A surface that mixes charged loops with patches of small and nonpolar side chains asks a binder to cover the greasy parts without stranding the polar ones. That was the problem posed by this site on a GH32 C-terminal domain-containing protein from Gluconobacter, and the binder was a nanobody of 112 residues.

Target sequence, possibly a single domain: MAWKLPDSVADCTDFADAVLELQLIIGPDGDVAVLTVAATEDGMFGTEILYDPTRRELVVDRSRSGVLVPDTTFTTRHVAPLSPQDGVVRLRVIVDRSSVEIFAADGLVRMTEVVFPPPHATTVTLGSYAGSACFRSVKARWFR

Starting nanobody: EVQLVESGGGLVQAGGSLRLSCVASGITVETSTLAWYRQPPGNERDWVATITRYTLYYADSVKGRFTVSRDNAKNTLYLQMNSLEPEDTATYYCWDFNNQIWGQGTLVTVSS

Numbering is sequential along each chain and follows no antibody scheme. Structures and effects alike came from comparing computed complexes, not from measurement.

The site included the target's loop from Thr40 to Met44, its loop residues Arg64 and Tyr129, and strand residues such as Val34, Glu48, Thr125 and Ser128. Each design was made from the best one so far, called the parent.

## Design 1: T33P+Y54I

The T33P+Y54I variant was predicted to bind far more weakly than the parent, and it could not be placed reliably. In CDR1, Thr33 had hydrogen-bonded to the target's Arg64. In CDR2, Tyr54 had rested against the target's Val34, Glu48, Leu50, Asp61 and Tyr129, with hydrogen bonds to Asp61 and Arg77. Neither new side chain has a hydroxyl, and proline also constrains the backbone, so either mutation could have been responsible.

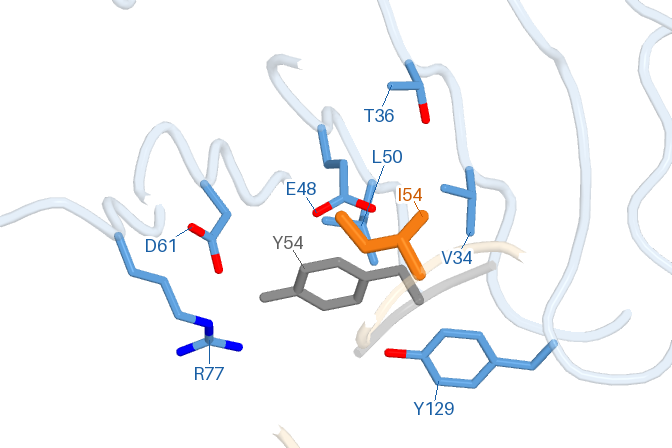
Y54I laid onto the parent's pose near target Val34, Glu48, Asp61, Arg77 and Tyr129, with the old side chain gray, the new one orange and target residues blue. The close-ups each come from a single predicted structure, whose polar contacts are dashed; only those that persist from model to model count as bonds in the text.

## Design 2: F97L

Swapping in F97L gave a nanobody expected to bind about as well as the parent. Phe97 in CDR3 had touched the target's Met44, Phe45 and Arg64, and leucine kept Met44 and Arg64. The ring and its reach to Phe45 appeared dispensable, but with no gain the parent stayed.

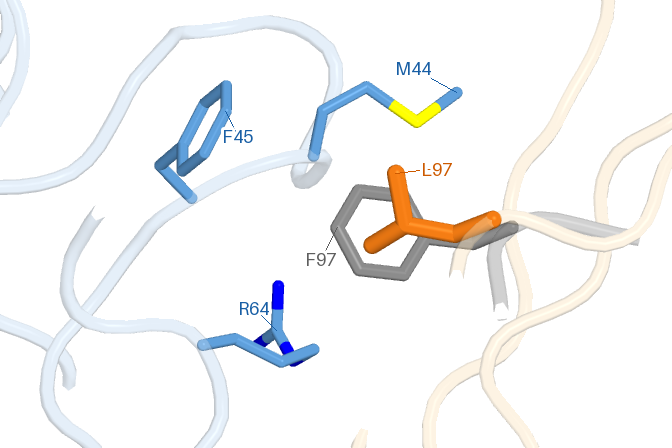
F97L beside target Met44, Phe45 and Arg64.

## Design 3: T50N

When T50N was introduced, predicted binding was greatly weakened, and no dependable pose emerged. Thr50 in CDR2 had hydrogen-bonded to the backbone of the target's Asp42 while leaning on Met44. Asparagine can also donate a hydrogen bond, but its longer reach and lack of a methyl group probably suited this double role poorly.

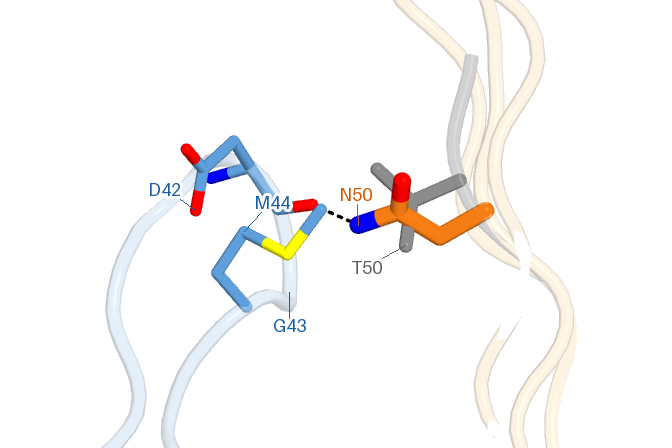
T50N beside target Asp42, Gly43 and Met44.

## Design 4: T55Y+F97K

Under T55Y+F97K, the modelled interaction was strongly disfavoured, leaving the nanobody's position uncertain. Thr55 in CDR2 had only grazed the target's Thr36 and Glu48, and a tyrosine may have lacked room there. Lys97 would have brought a positive charge toward the target's Met44 and Arg64. The two effects could not be separated.

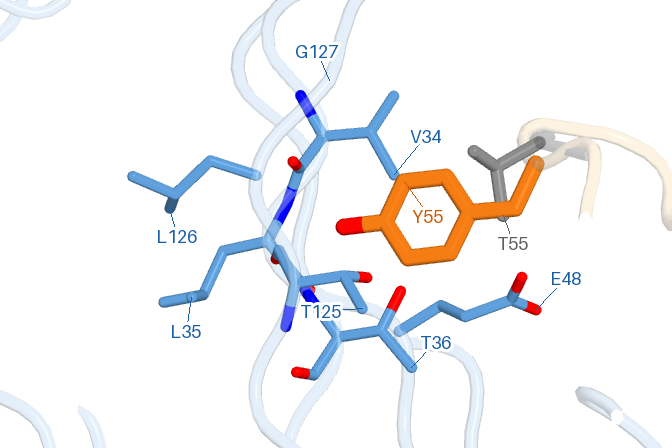
T55Y laid onto the parent's pose near target Val34, Thr36, Glu48 and Thr125.

## Design 5: F97Y

With F97Y, predicted recognition of the target continued essentially unaltered. Like leucine before it, Tyr97 lay against the target's Met44 and Arg64 and gave up Phe45. Its hydroxyl found no steady hydrogen bond, and the parent was retained.

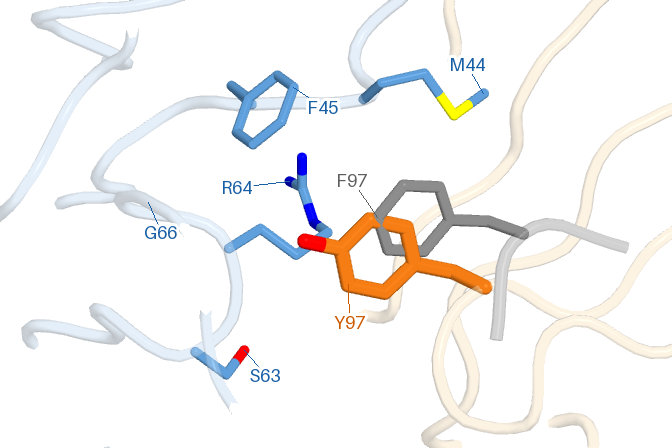
F97Y beside target Met44, Phe45 and Arg64.

## Design 6: T28D+Y54S

Set against the parent, T28D+Y54S was predicted to bind tighter, and it became the new parent. Position 28 in CDR1 had no steady contact before or after. Ser54 surrendered the tyrosine's hydrogen bonds to the target's Asp61 and Arg77, but stayed against Val34 and Tyr129 and formed a backbone-to-backbone hydrogen bond with Ser128.

The nanobody's Arg53 now met the target's Tyr129, and its Tyr57 touched and hydrogen-bonded to Thr125. Meanwhile Thr33 lost its hold on the target's Arg64, and Thr52 its hydrogen bond to Glu48. The smaller side chain plausibly let CDR2 settle against the target's strand, although Y54S was never tested without T28D.

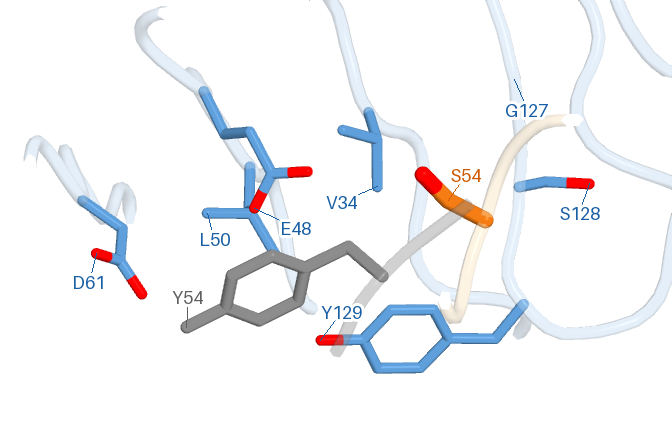
Y54S among target Val34, Glu48, Asp61, Ser128 and Tyr129.

## Design 7: N99Y

Putting in N99Y left a far weaker predicted binder with no trustworthy placement. Asn99 in CDR3 had made no steady contact with the target, so the contacts did not explain the loss. An effect on the loop's own shape was one possibility.

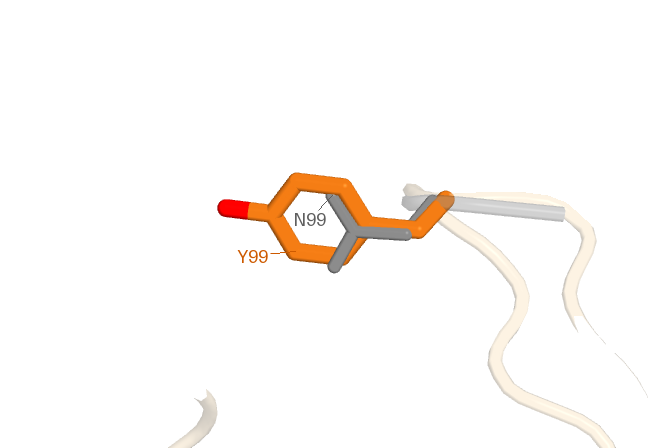
N99Y laid onto the parent's pose, with no target residue close enough to be drawn.

## Design 8: F97L

When F97L was introduced into the parent carrying T28D+Y54S, predicted binding improved, and the mutation was carried forward. Leu97 touched only the target's Met44, whereas phenylalanine had also reached Phe45 and Arg64, so added contact could not account for the gain. The same mutation had been neutral in design 2, which suggested that its value depended on how the rest of the nanobody sat.

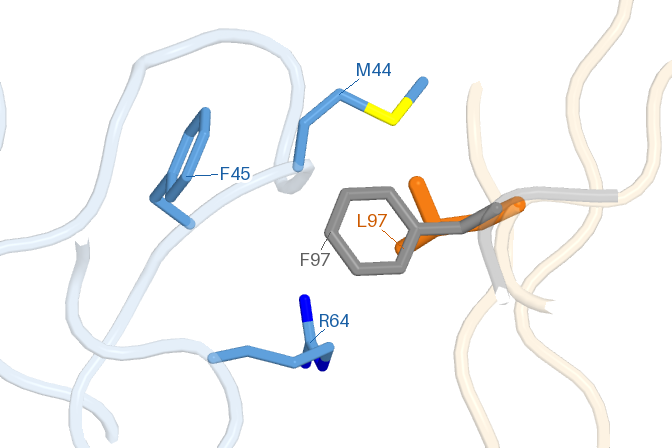
F97L near target Met44, Phe45 and Arg64.

## Design 9: A35W+S54V

A35W+S54V heavily disfavoured the computed interaction, and no clear pose was found. Ala35 at the end of CDR1 had just brushed the target's Met44, and tryptophan may have overfilled that space. Valine could in principle keep the backbone bond from position 54 to the target's Ser128, but its branching might have hindered the close approach. Neither explanation was tested alone.

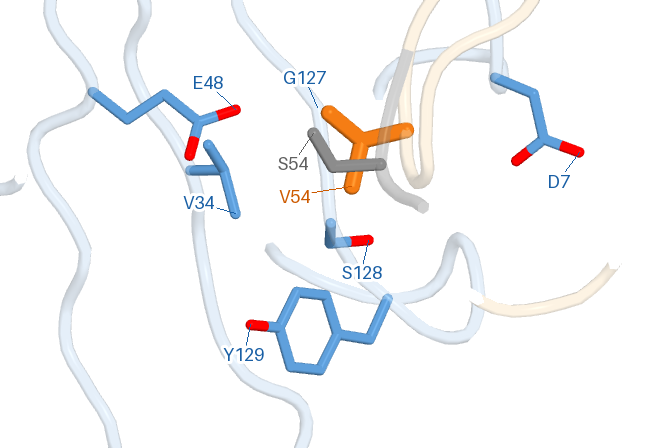
S54V near target Val34, Glu48, Ser128 and Tyr129.

## Design 10: A35V+Y57D

With A35V+Y57D in place, predicted recognition deteriorated sharply, and the complex became uncertain. Tyr57 in CDR2 had covered the target's Asp42, Gly43 and Thr125. Aspartate removed that broad surface and would have set a negative charge beside an acidic loop, a likely penalty. Extra bulk at position 35, near the target's Met44, may also have contributed.

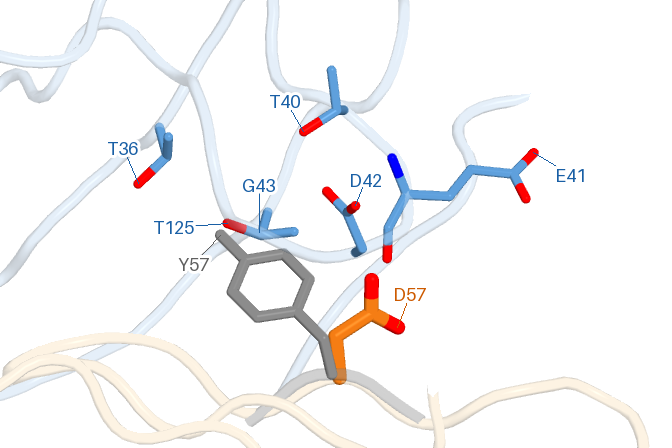
Y57D laid onto the parent's pose near target Glu41, Asp42, Gly43 and Thr125.

## Design 11: T33Q+R53F

Compared with the parent, T33Q+R53F was expected to bind far more weakly and lacked a credible pose. Thr33 by then only skimmed the target's Arg64, while Arg53 in CDR2 lay against Tyr129. Arginine can offer a tyrosine ring both a flexible chain and a positive charge, which phenylalanine lacks. The longer Gln33 was an equally untested suspect.

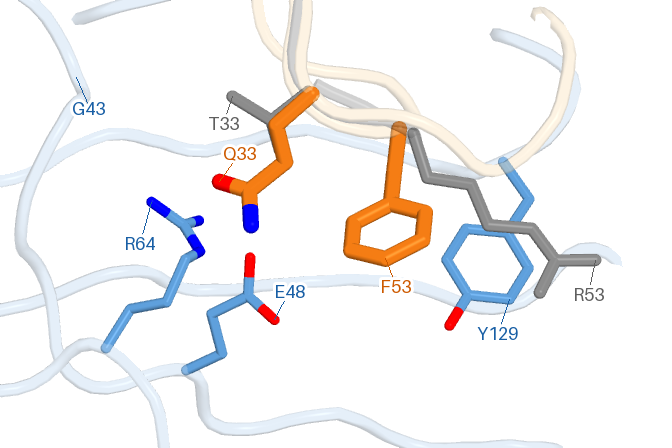
R53F and T33Q laid onto the parent's pose near target Gly43, Glu48, Arg64 and Tyr129.

## Design 12: S54Q+L97F

Swapping in S54Q+L97F produced a much weaker predicted binder that could not be positioned with confidence. L97F merely restored the phenylalanine of design 6, which had a well-defined pose, so the collapse pointed to Gln54. Its long polar side chain presumably fitted poorly where serine had nestled against the target's Val34, Ser128 and Tyr129. Size alone was not the explanation, since tyrosine had been accommodated through different contacts.

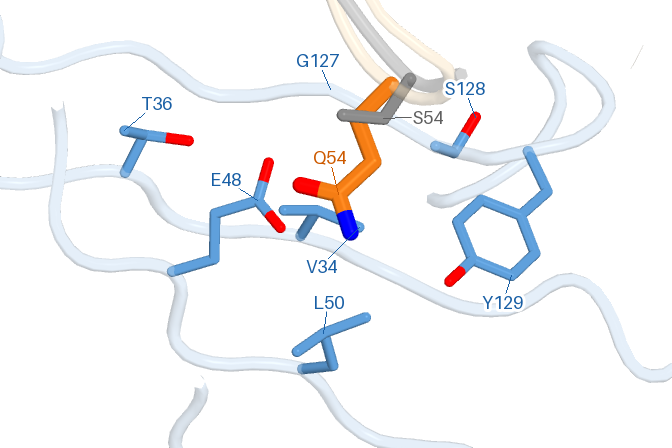
S54Q laid onto the parent's pose near target Val34, Glu48, Ser128 and Tyr129.

## Design 13: R53Y+W95F

Introducing R53Y+W95F greatly weakened modelled binding and left the pose unresolved. Arg53 had rested on the target's Tyr129, and Trp95 in CDR3 on Met44. Methionine sits well against a broad aromatic face, so the smaller phenylalanine may have covered it less well. The loss of arginine could have mattered just as much.

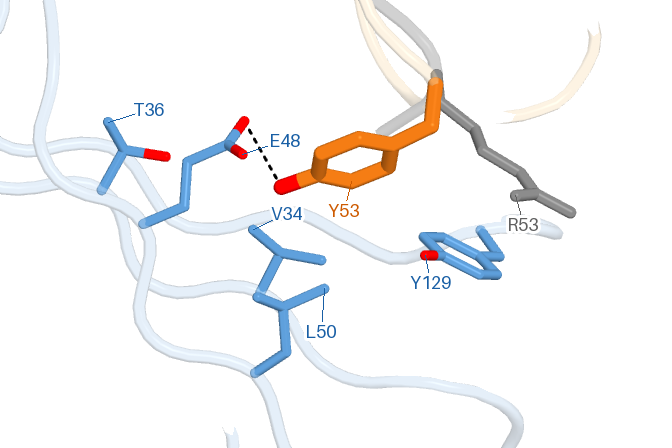
R53Y near target Val34, Glu48, Leu50 and Tyr129.

## Design 14: Y57F+L97N

Under Y57F+L97N, the predicted interaction was essentially unaffected, and the parent stayed. Phe57 covered the target's Asp42, Gly43 and Thr125 just as tyrosine had, and Asn97 still touched Met44. Unless opposite effects cancelled, the ring mattered more than the hydroxyl at position 57, and position 97 could accept a neutral polar residue.

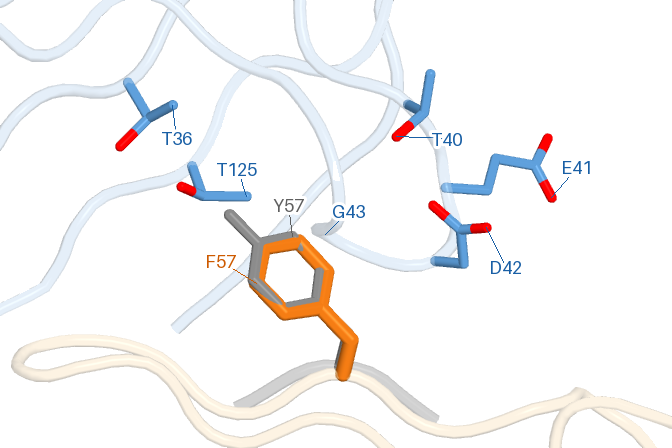
Y57F beside target Asp42, Gly43 and Thr125.

## Design 15: T50V+R53S

Once T50V+R53S was made, computed recognition deteriorated severely, with no settled placement. Valine has nearly the shape of threonine but no hydroxyl to offer the backbone of the target's Asp42. Serine at 53 was probably too short to replace arginine against Tyr129. The result agreed with the sensitivity of Thr50 in design 3 without isolating either mutation.

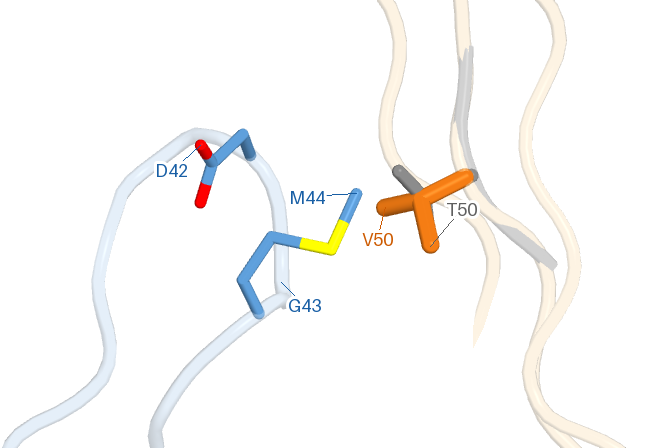
T50V laid onto the parent's pose near target Asp42, Gly43 and Met44.

## Design 16: E30L+T33V

The E30L+T33V variant was predicted to bind tighter than the parent and took its place. Val33 sat against the target's Arg64, which threonine had hardly reached. With the original hydrogen bond already gone, a methyl in place of the hydroxyl plausibly suited the arginine's hydrocarbon chain better. Position 30 in CDR1 made no steady contact as either residue, but an indirect contribution could not be excluded.

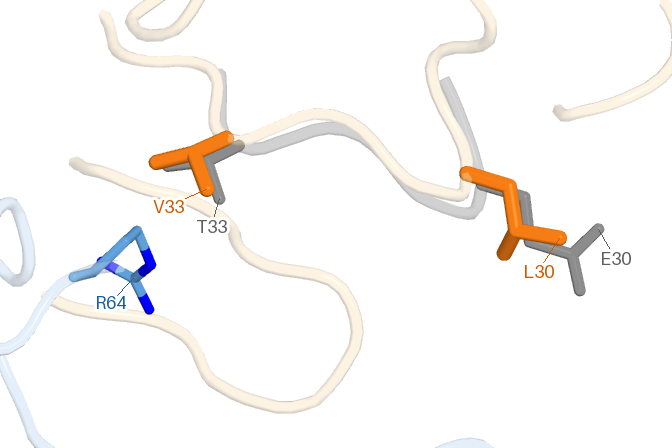
T33V and E30L, with target Arg64.

## Design 17: S54D

Exchanging serine for aspartate in S54D gave a far weaker predicted binder that adopted a different pose. The contacts with the target's Val34, Ser128 and Tyr129 disappeared, and Asp54 ended up near the like charge of the target's Asp86. A carboxylate was probably hard to bury in the original spot, beside Val34 and not far from Glu48.

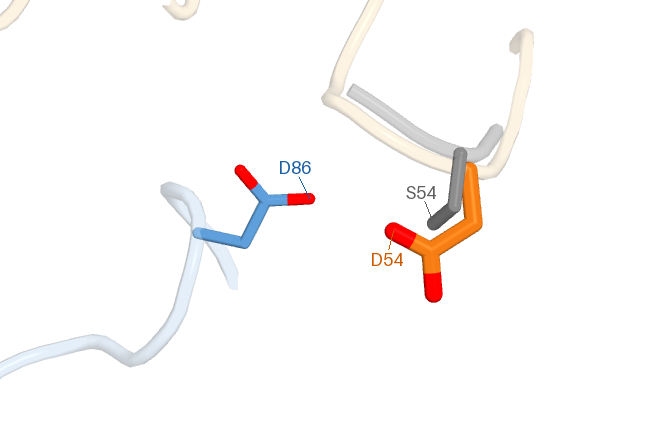
S54D near target Asp86, with the parent laid onto the new pose.

## Design 18: R53W+Y57K

When R53W+Y57K was introduced, predicted binding fell steeply, and no reliable complex was obtained. In this parent, Arg53 both touched the target's Tyr129 and hydrogen-bonded to its backbone, while Tyr57 covered Asp42, Gly43 and Thr125 and hydrogen-bonded to the last. Lysine might have seemed a match for the acidic loop, but any attraction apparently did not offset losing the ring, the arginine or both.

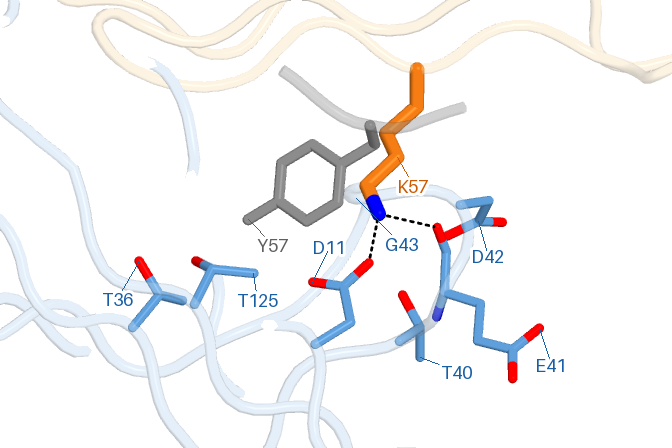
Y57K near target Glu41, Asp42, Gly43 and Thr125.

## The best design

Design 16 was the best overall. It carried T28D+E30L+T33V+Y54S+F97L, had a confidently modelled interface, and was predicted to bind far better than the starting nanobody.

Final sequence: EVQLVESGGGLVQAGGSLRLSCVASGIDVLTSVLAWYRQPPGNERDWVATITRSTLYYADSVKGRFTVSRDNAKNTLYLQMNSLEPEDTATYYCWDLNNQIWGQGTLVTVSS

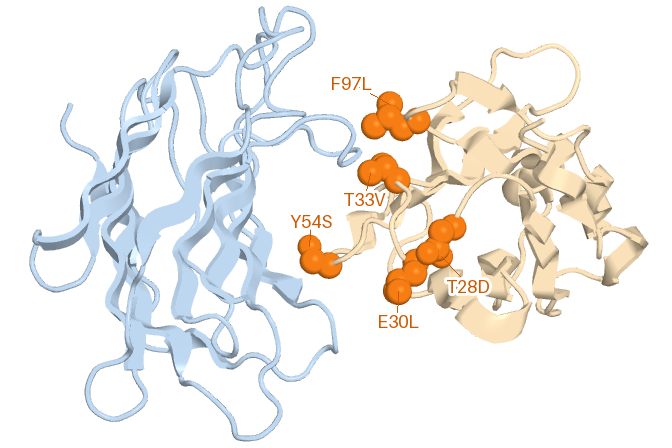
The whole final complex, with the target pale blue, the nanobody pale orange and the side chains that differ from the start as orange spheres.

## What the predictions favored

The predictions favored a grip on two neighbouring features. At the target's acidic loop, the nanobody's Thr50 supplied a short hydrogen-bonding side chain to the Asp42 backbone, framework Trp47 lay against Glu41 and Asp42, and Tyr37, Thr50 and Trp95 surrounded Met44. Along the target's stretch from Thr125 to Tyr129, the nanobody's Ser54 paired backbones with Ser128, Arg53 engaged Tyr129 and Thr55 touched Thr125. An aromatic ring at 57, tyrosine or phenylalanine, bridged the two features.

The favored design also had a small nonpolar valine at 33 against the target's Arg64. Position 97 was more forgiving, with leucine preferred to phenylalanine once CDR2 had shifted.

The clearest mutations to avoid were asparagine at 50, aspartate or glutamine at 54, and tyrosine at 99 despite its distance from the target. Replacing Arg53, enlarging Ala35 or Thr55, shrinking Trp95, branching at 54 and placing a charge at 57 or 97 also accompanied large predicted losses, but only in paired mutations, so those warnings were less certain.